# Nanobody mutations against a bacterial response regulator

A phenylalanine in a loop, with helices nearby, marks the site examined here on a response regulator transcription factor from Pseudomonadota. The sequence may represent only one domain. All structures and outcomes come from prediction rather than measurement, and real binding may differ.

Target: MCDPSLSPCLIGIVDDERAVRRGLSNLLKSAGYRTECFASGEALLESGPREGIAILILDIKLGGLDGFEVQRRLADSGTCMPVIFVSSYGDEAVRKRAMDAGAFAFRSKPIDVDALLDDIETILEARRSAG

Starting nanobody: QVQLVESGGGLVQPGGSLRLSCAASGFNIRYYPVNWYRQVPGQGLEWVTSISYDGYTTYADSVKGRFTVSRDNPKSTVSLQMNSLKPEDTGVYYCMAGLGFPGSPEHWGQGTQVTVSS

The predicted pose of the binder on its target:
């Protein structure tokens, strides 16, 4: 179980926009997390096992495989972590699809920092409650 | 002791309504998405509805427009309002609080019977 008092939790970030990746990474590092960034879904899938990615922040609109396809391939491979989808388009159909696919949360860009941090802390609290 | 307990089931005529409740004790339900499933006679478990930790709801096509899920985190409960009930809604209804991925914590209730029959 990921515990910040033992070592910082690793959060994966998949977004094809460099400014978004840098902004999210800096934000999460300042909040006490480690981050690993991927410019594409393919880069994430090709990296092999990434020990300890506790949470994945996954952009839906990517230049190659879209975020839904990335999540599907992770699930098919047995790789399991909660996913927070992000999208420049916050229309309800996209949000519904994300939540139906089992996402923990869906956030529109520009990302509400407090909501994102609350999503992360809520996942970690649920894991602590399990024991 | 960690528990989820469903209540509110019963016998109702077609077109009727029931309100199910799922009460959590021993853990804080506010951190969990909650799902309702049903065991229909002769079938496996069928997903019915979900509510995220921050209140976003999704529904199976078979119940859209008839069922409404809601949460009351201070009371540590989730409710399922079931309207316009049909015989095919008959089954044992379970609530589950869990993150929904393998290896994650899941807390299941023991179920409550809903019977829709004339």
């Amino acid at each position: 179980m990921c515990d910040p008092s033992l070592s910082p939790c690793l959060i994966g970030i998949v977004d094809d926009e460099r400014a978004v990746r840098r902004g999210l990474s800096n934000l999460l590092k300042s909040a006490g997390y480690r981050t690993e960034c991927f410019a594409s879904g393919e880069a994430l899938l090709e990296s092999g096992p990434r020990e300890g990615i506790a949470i994945l922040i996954l952009d839906i609109k990517l230049g190659g495989l879209d975020g839904f396809e990335v999540q599907r391939r992770l699930a098919d491979s047995g790789t399991c972590m909660p996913v927070i989808f992000v999208s420049s388009y916050g229309d309800e159909a996209v949000r519904k699809r994300a939540m139906d696919a089992g996402a923990f949360a869906f956030r529109s860009k520009p990302i509400d920092v407090d909501a994102l941090l609350d999503d992360i802390e809520t996942i970690l609290e649920a894991r602590r409650s399990a024991g | 002791q960690v528990q989820l307990v469903e209540s509110g089931g019963g016998l109702v005529q077609p077109g009727g309504s029931l309100r199910l409740s799922c009460a959590a004790s021993g853990f804080n339900i506010r951190y969990y998405p909650v799902n309702w499933y049903r065991q229909v006679p002769g079938q496996g478990l069928e997903w019915v509805t979900s509510i995220s930790y921050d209140g976003y709801t999704t529904y199976a096509d078979s119940v859209k427009g008839r069922f409404t899920v809601s949460r009351d985190n201070p009371k540590s409960t989730v409710s399922l309002q079931m309207n316009s009930l049909k015989p095919e809604d008959t089954g044992v209804y379970y609530c589950m609080a869990g993150l929904g991925f393998p290896g994650s914590p899941e807390h299941w209730g023991q179920g409550t019977q809903v019977t829709v029959s004339s």

Numbering is sequential along each chain and follows no antibody scheme. Mutations are always in the binder, and each mutant is built on and compared with the best design so far.

## Ser52→Leu

Ser52→Leu in CDR2 scores below the starting design and is dropped. Neither sequence docks convincingly, so contacts cannot explain the difference.

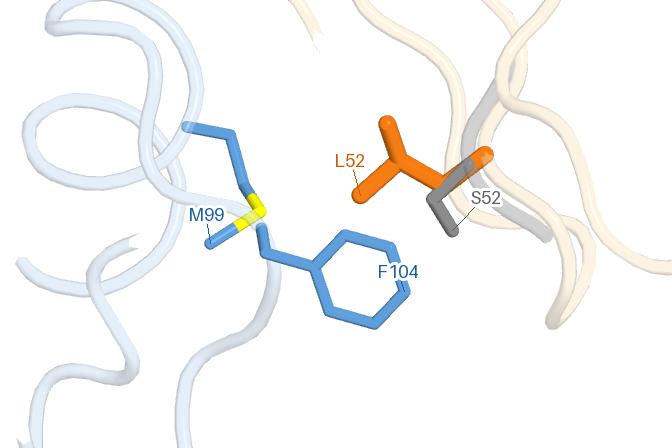
Ser52→Leu near target Met99 and Phe104, with the old side chain gray, the new one orange and target residues blue. Only one of the repeated predictions is pictured each time, with dashes for its possible hydrogen bonds; only those that persist from model to model count as bonds in the text.

## Tyr32→Phe and Phe101→Asp

Tyr32→Phe in CDR1 with Phe101→Asp in CDR3 is computed to be favorable, and both are kept. A defined pose emerges, with Phe32 against target Ala126 and Asp101 against target Met81 and Pro82. Either mutation could be responsible.

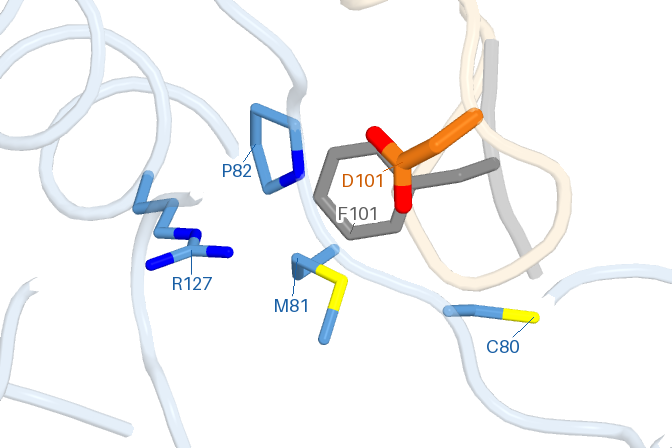
Phe101→Asp with target Cys80, Met81, Pro82 and Arg127.

## Tyr56→Asp

Tyr56→Asp in CDR2 is expected to hurt greatly and is discarded. The tyrosine hydrogen-bonds to target Glu92 and lies against Glu92, Arg95 and Met99, whereas the mutant has no reliable pose. Aspartate probably cannot cover this helical surface and may repel Glu92.

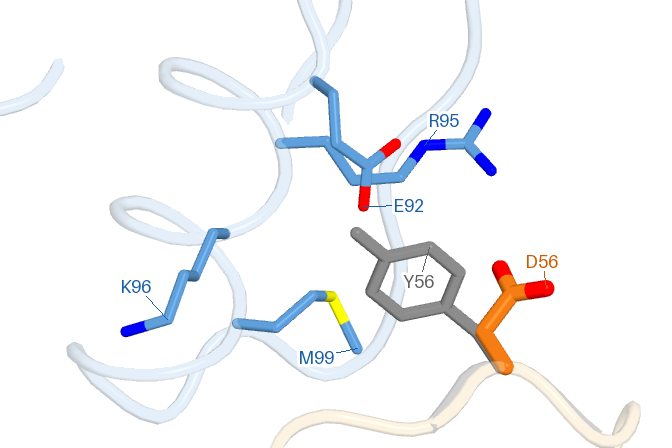
Tyr56→Asp, overlaid on the earlier pose, with target Glu92, Arg95, Lys96 and Met99.

## Asp101→Glu and Pro105→Asp

The predicted effect of Asp101→Glu with Pro105→Asp, both in CDR3, is positive, and the pair carries forward. Glu101 gives up target Met81, keeps Pro82 and forms a salt bridge with Arg127. Binder position 105 leaves target Ala130 and has no stable partner. The charge pairing plausibly helps, although neither mutation is isolated.

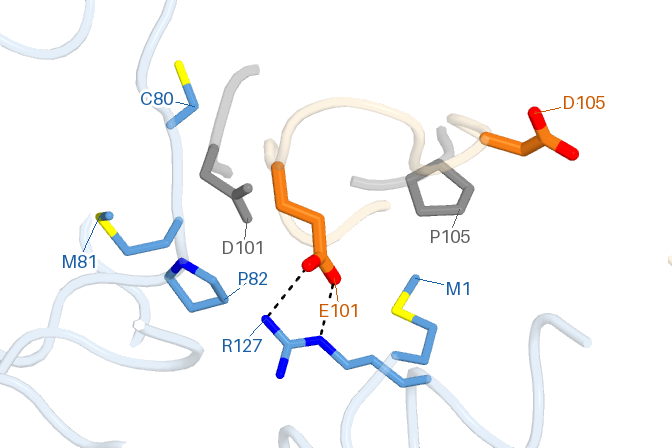
Asp101→Glu and Pro105→Asp, with the old binder overlaid on the new pose, near target Cys80, Met81, Pro82 and Arg127.

## Asp54→Thr and Glu101→Phe

Asp54→Thr in CDR2 with Glu101→Phe scores far below the best design so far and is rejected. Asp54 forms a salt bridge with target Arg107, as Glu101 does with Arg127. Neither neutral replacement can do so, which may explain why docking becomes uncertain.

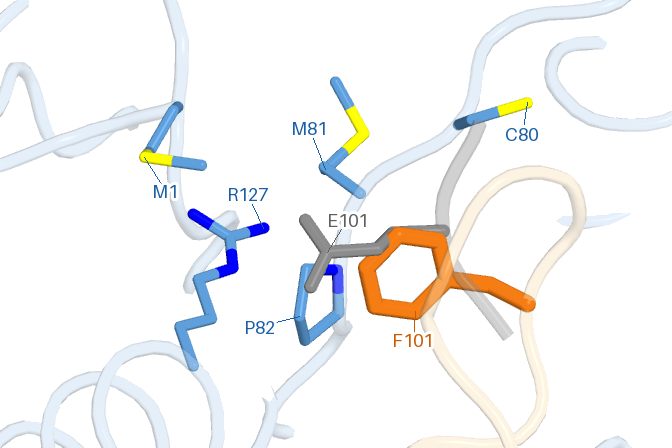
Glu101→Phe with target Cys80, Met81, Pro82 and Arg127.

## Tyr53→Leu

The Tyr53→Leu mutant, altered in CDR2, is expected to be a much weaker binder and is not kept. Tyr53 rests on target Phe104, Asp119 and Thr122 and hydrogen-bonds to Asp119. Leucine gives no dependable pose, suggesting that hydrophobicity alone cannot replace the ring and hydroxyl.

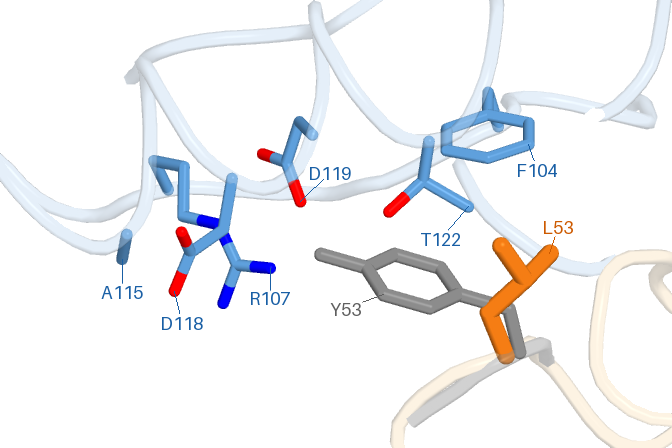
Tyr53→Leu, overlaid on the earlier pose, with target residues including Phe104, Asp119 and Thr122.

## Gly26→Pro and Tyr59→Phe

Gly26→Pro in CDR1 with Tyr59→Phe in CDR2 is computed to be strongly unfavorable and is dropped. Neither original residue consistently touches the target, so contacts do not explain the loss of a defined pose. Proline might restrict the CDR1 backbone.

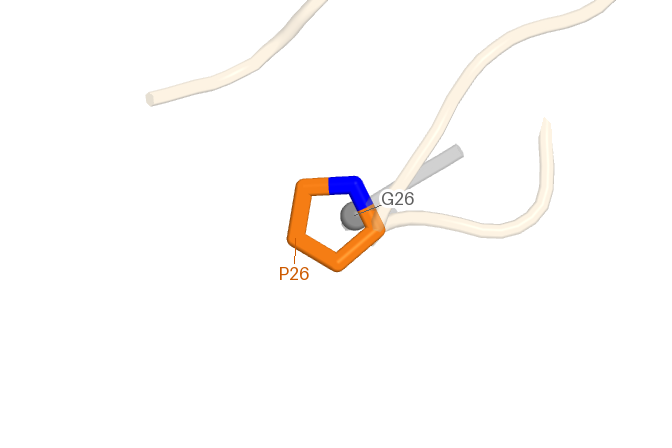
Gly26→Pro, overlaid on the earlier pose, with no target residue close enough to draw.

## Tyr31→Ile and Leu99→Tyr

Tyr31→Ile in CDR1 with Leu99→Tyr in CDR3 has a large negative predicted effect, and neither is retained. Tyr31 covers target Thr122, Glu125 and Ala126, while Leu99 sits against target Pro82, Phe104 and Ala126. The mutant cannot be placed reliably, perhaps because isoleucine covers too little or tyrosine crowds a nonpolar patch.

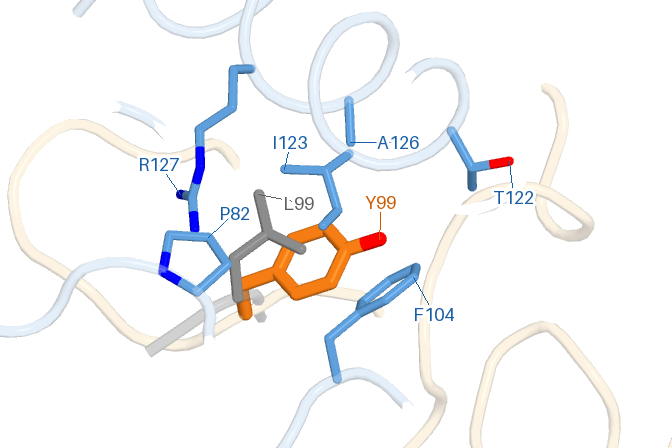
Leu99→Tyr with target residues including Pro82, Phe104, Ile123 and Ala126.

## Pro33→Ile

Pro33→Ile in CDR1 is expected to help greatly and is adopted. Both side chains contact target Phe104, but isoleucine may fit the ring better or free the backbone.

Other contacts shift too. Binder Phe27 reaches target Ala130, and binder Glu101 trades Pro82 and the Arg127 salt bridge for backbone hydrogen bonds to target Gln71 and Gly102. That bridge is therefore dispensable in this model.

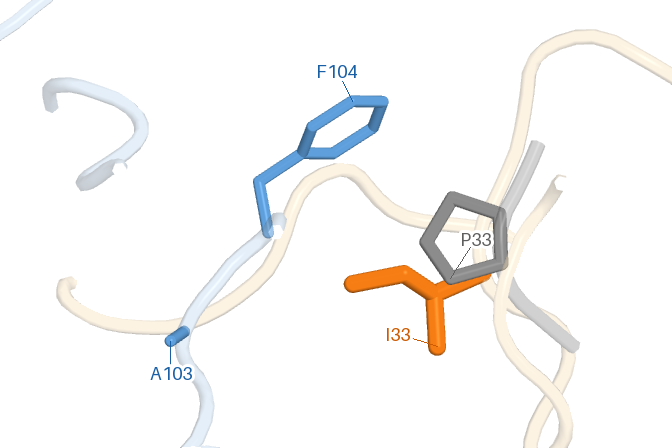
Pro33→Ile with target Ala103 and Phe104.

## Ile29→Leu and Glu101→Asp

Ile29→Leu in CDR1 with Glu101→Asp scores above the best design so far and replaces it. Neither residue at binder position 29 makes a lasting contact. Asp101 exchanges the bonds to target Gln71 and Gly102 for packing against Cys80, Met81 and Pro82 and a salt bridge with Arg127. Binder Pro102 leaves target Ala75 and Thr79, and binder Ser104 loses its hydrogen bond to Arg127.

Aspartate lacked this bridge earlier, so the preferred acid probably depends on the surrounding loops. A contribution from Leu29 cannot be excluded.

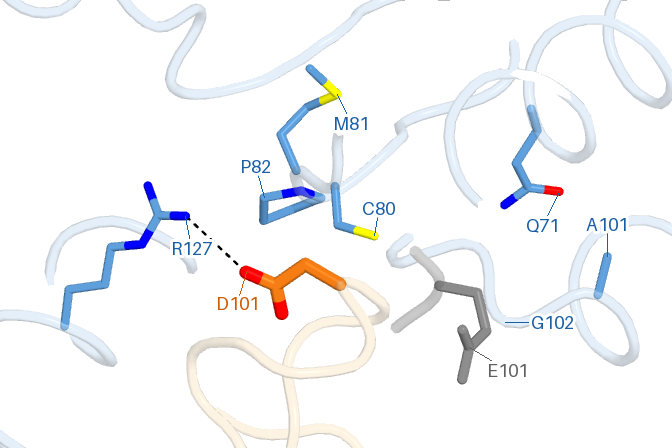
Glu101→Asp with target residues including Gln71, Cys80, Met81, Pro82, Gly102 and Arg127.

## Asn28→Ser and Ile33→Ala

Asn28→Ser with Ile33→Ala, both in CDR1, is computed to be unfavorable and is set aside. Asn28 and Ser28 each only graze target Ser129, but Ala33 loses isoleucine's contact with target Phe104. The shortened side chain at 33 is the likelier cause.

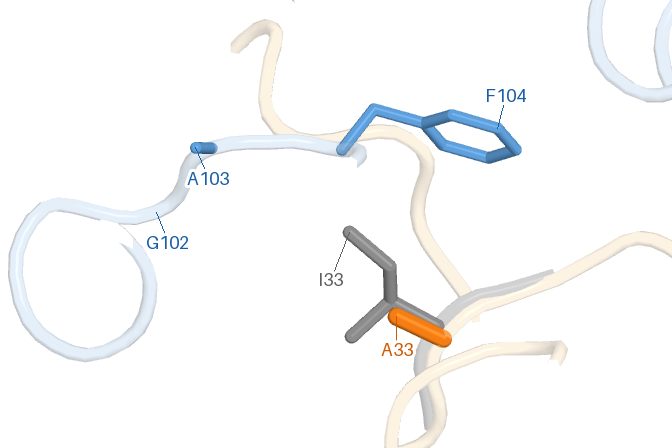
Ile33→Ala with target Gly102, Ala103 and Phe104.

## Phe27→Leu and Phe32→Trp

Phe27→Leu with Phe32→Trp, both in CDR1, gives what is expected to be a stronger binder, and both are kept. Leu27 retains only a glancing contact with target Ala130, while Trp32 spans Ala126 and Ala130. Binder Gly26 gains a backbone hydrogen bond with target Gly131, binder Leu99 reaches Arg127, and binder His107 leaves Ala130. The larger ring may suit the small alanines, though the two mutations cannot be separated.

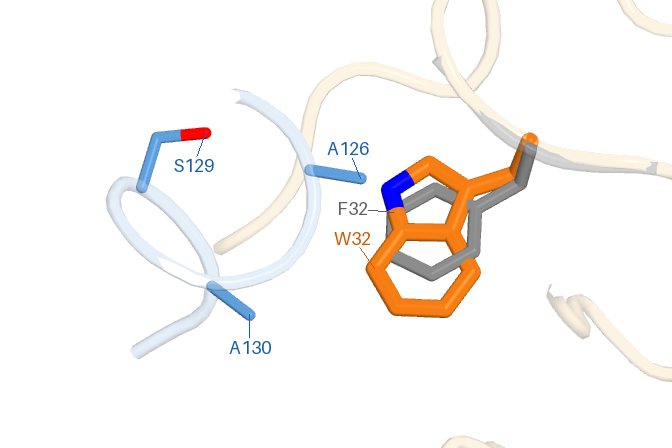
Phe32→Trp with target Ala126, Ser129 and Ala130.

## Gly26→Leu and Leu99→Met

The predicted effect of Gly26→Leu with Leu99→Met is negative, so both are discarded. Leu26 loses the backbone bond to target Gly131 and merely brushes Ser129. Binder Met99 keeps target Phe104 and Ala126 but swaps Arg127 for Pero82 and Ile123. Since that packing largely persists, the lost backbone bond may matter more.

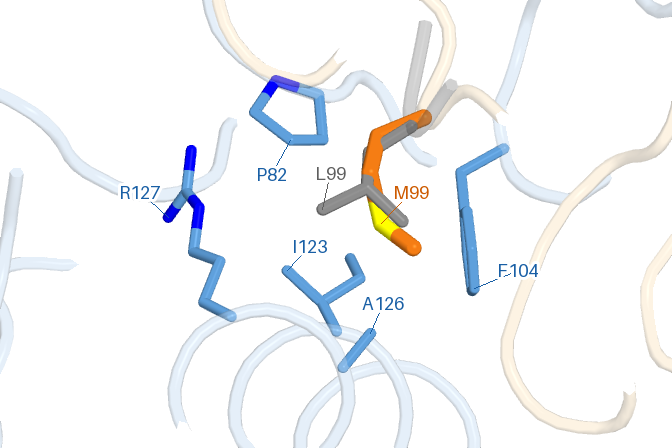
Leu99→Met with target Pro82, Phe104, Ile123, Ala126 and Arg127.

## Leu99→Lys and Gly100→Thr

Leu99→Lys with Gly100→Thr in CDR3 is expected to hurt severely and is rejected. Leu99 contacts target Phe104, Ala126 and Arg127, and Gly100 skims target Met81, Pro82 and Gly102. The mutant has no trustworthy pose. Lysine may put a charge on a nonpolar patch beside Arg127, and threonine may lack room.

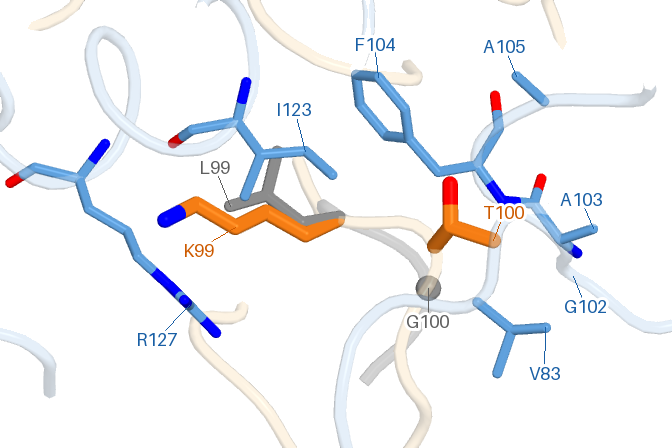
Leu99→Lys and Gly100→Thr, overlaid on the earlier pose, with target residues including Gly102, Phe104, Ile123 and Arg127.

## Ile33→Val and Tyr56→Arg

Ile33→Val with Tyr56→Arg scores far below the best design so far and is dropped, as docking again becomes uncertain. Valine shortens the side chain facing target Phe104. Arginine replaces a ring that hydrogen-bonds to target Glu92 and also covers Arg95, Lys96 and Met99. It could pair with Glu92, but may be repelled by the two basic residues.

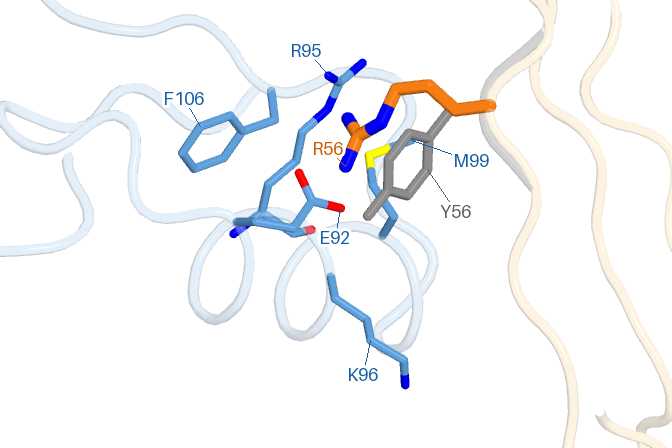
Tyr56→Arg, overlaid on the earlier pose, with target Glu92, Arg95, Lys96, Met99 and Phe106.

## The overall best design

The best design carries Phe27→Leu, Ile29→Leu, Tyr32→Trp, Pro33→Ile, Phe101→Asp and Pro105→Asp. It scores far above the start, and its interface is predicted with confidence.

Final nanobody: QVQLVESGGGLVQPGGSLRLSCAASGLNLRYWIVNWYRQVPGQGLEWVTSISYDGYTTYADSVKGRFTVSRDNPKSTVSLQMNSLKPEDTGVYYCMAGLGDPGSDEHWGQGTQVTVSS

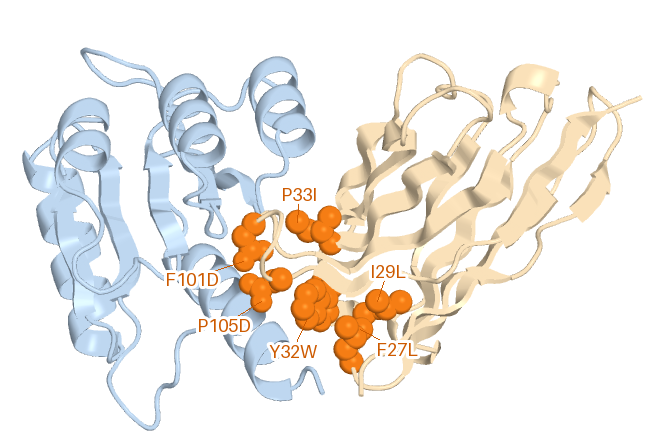
The final complex, with the target pale blue, the binder pale orange and side chains that differ from the start as orange spheres.

## What the predictions favor

The predictions favor nonpolar cover for target Phe104, supplied by binder Ile33, Leu99 and the ring of Tyr53. Binder Tyr53 and Tyr56 combine packing with hydrogen bonds to target Asp119 and Glu92, respectively. Large aromatic side chains at binder positions 31 and 32 cover the target from Thr122 to Ala130. Acidic residues meet the target's arginines: Asp54 pairs with Arg107, while Asp101 and, in the final model, Asp105 pair with Arg127.

The predictions most directly disfavor proline at binder position 33, leucine at 53 and aspartate at 56. Paired mutations also argue, less conclusively, against shrinking 31 or 33, placing arginine at 56, removing the acids at 54 and 101, or replacing Leu99 or the glycines at 26 and 100.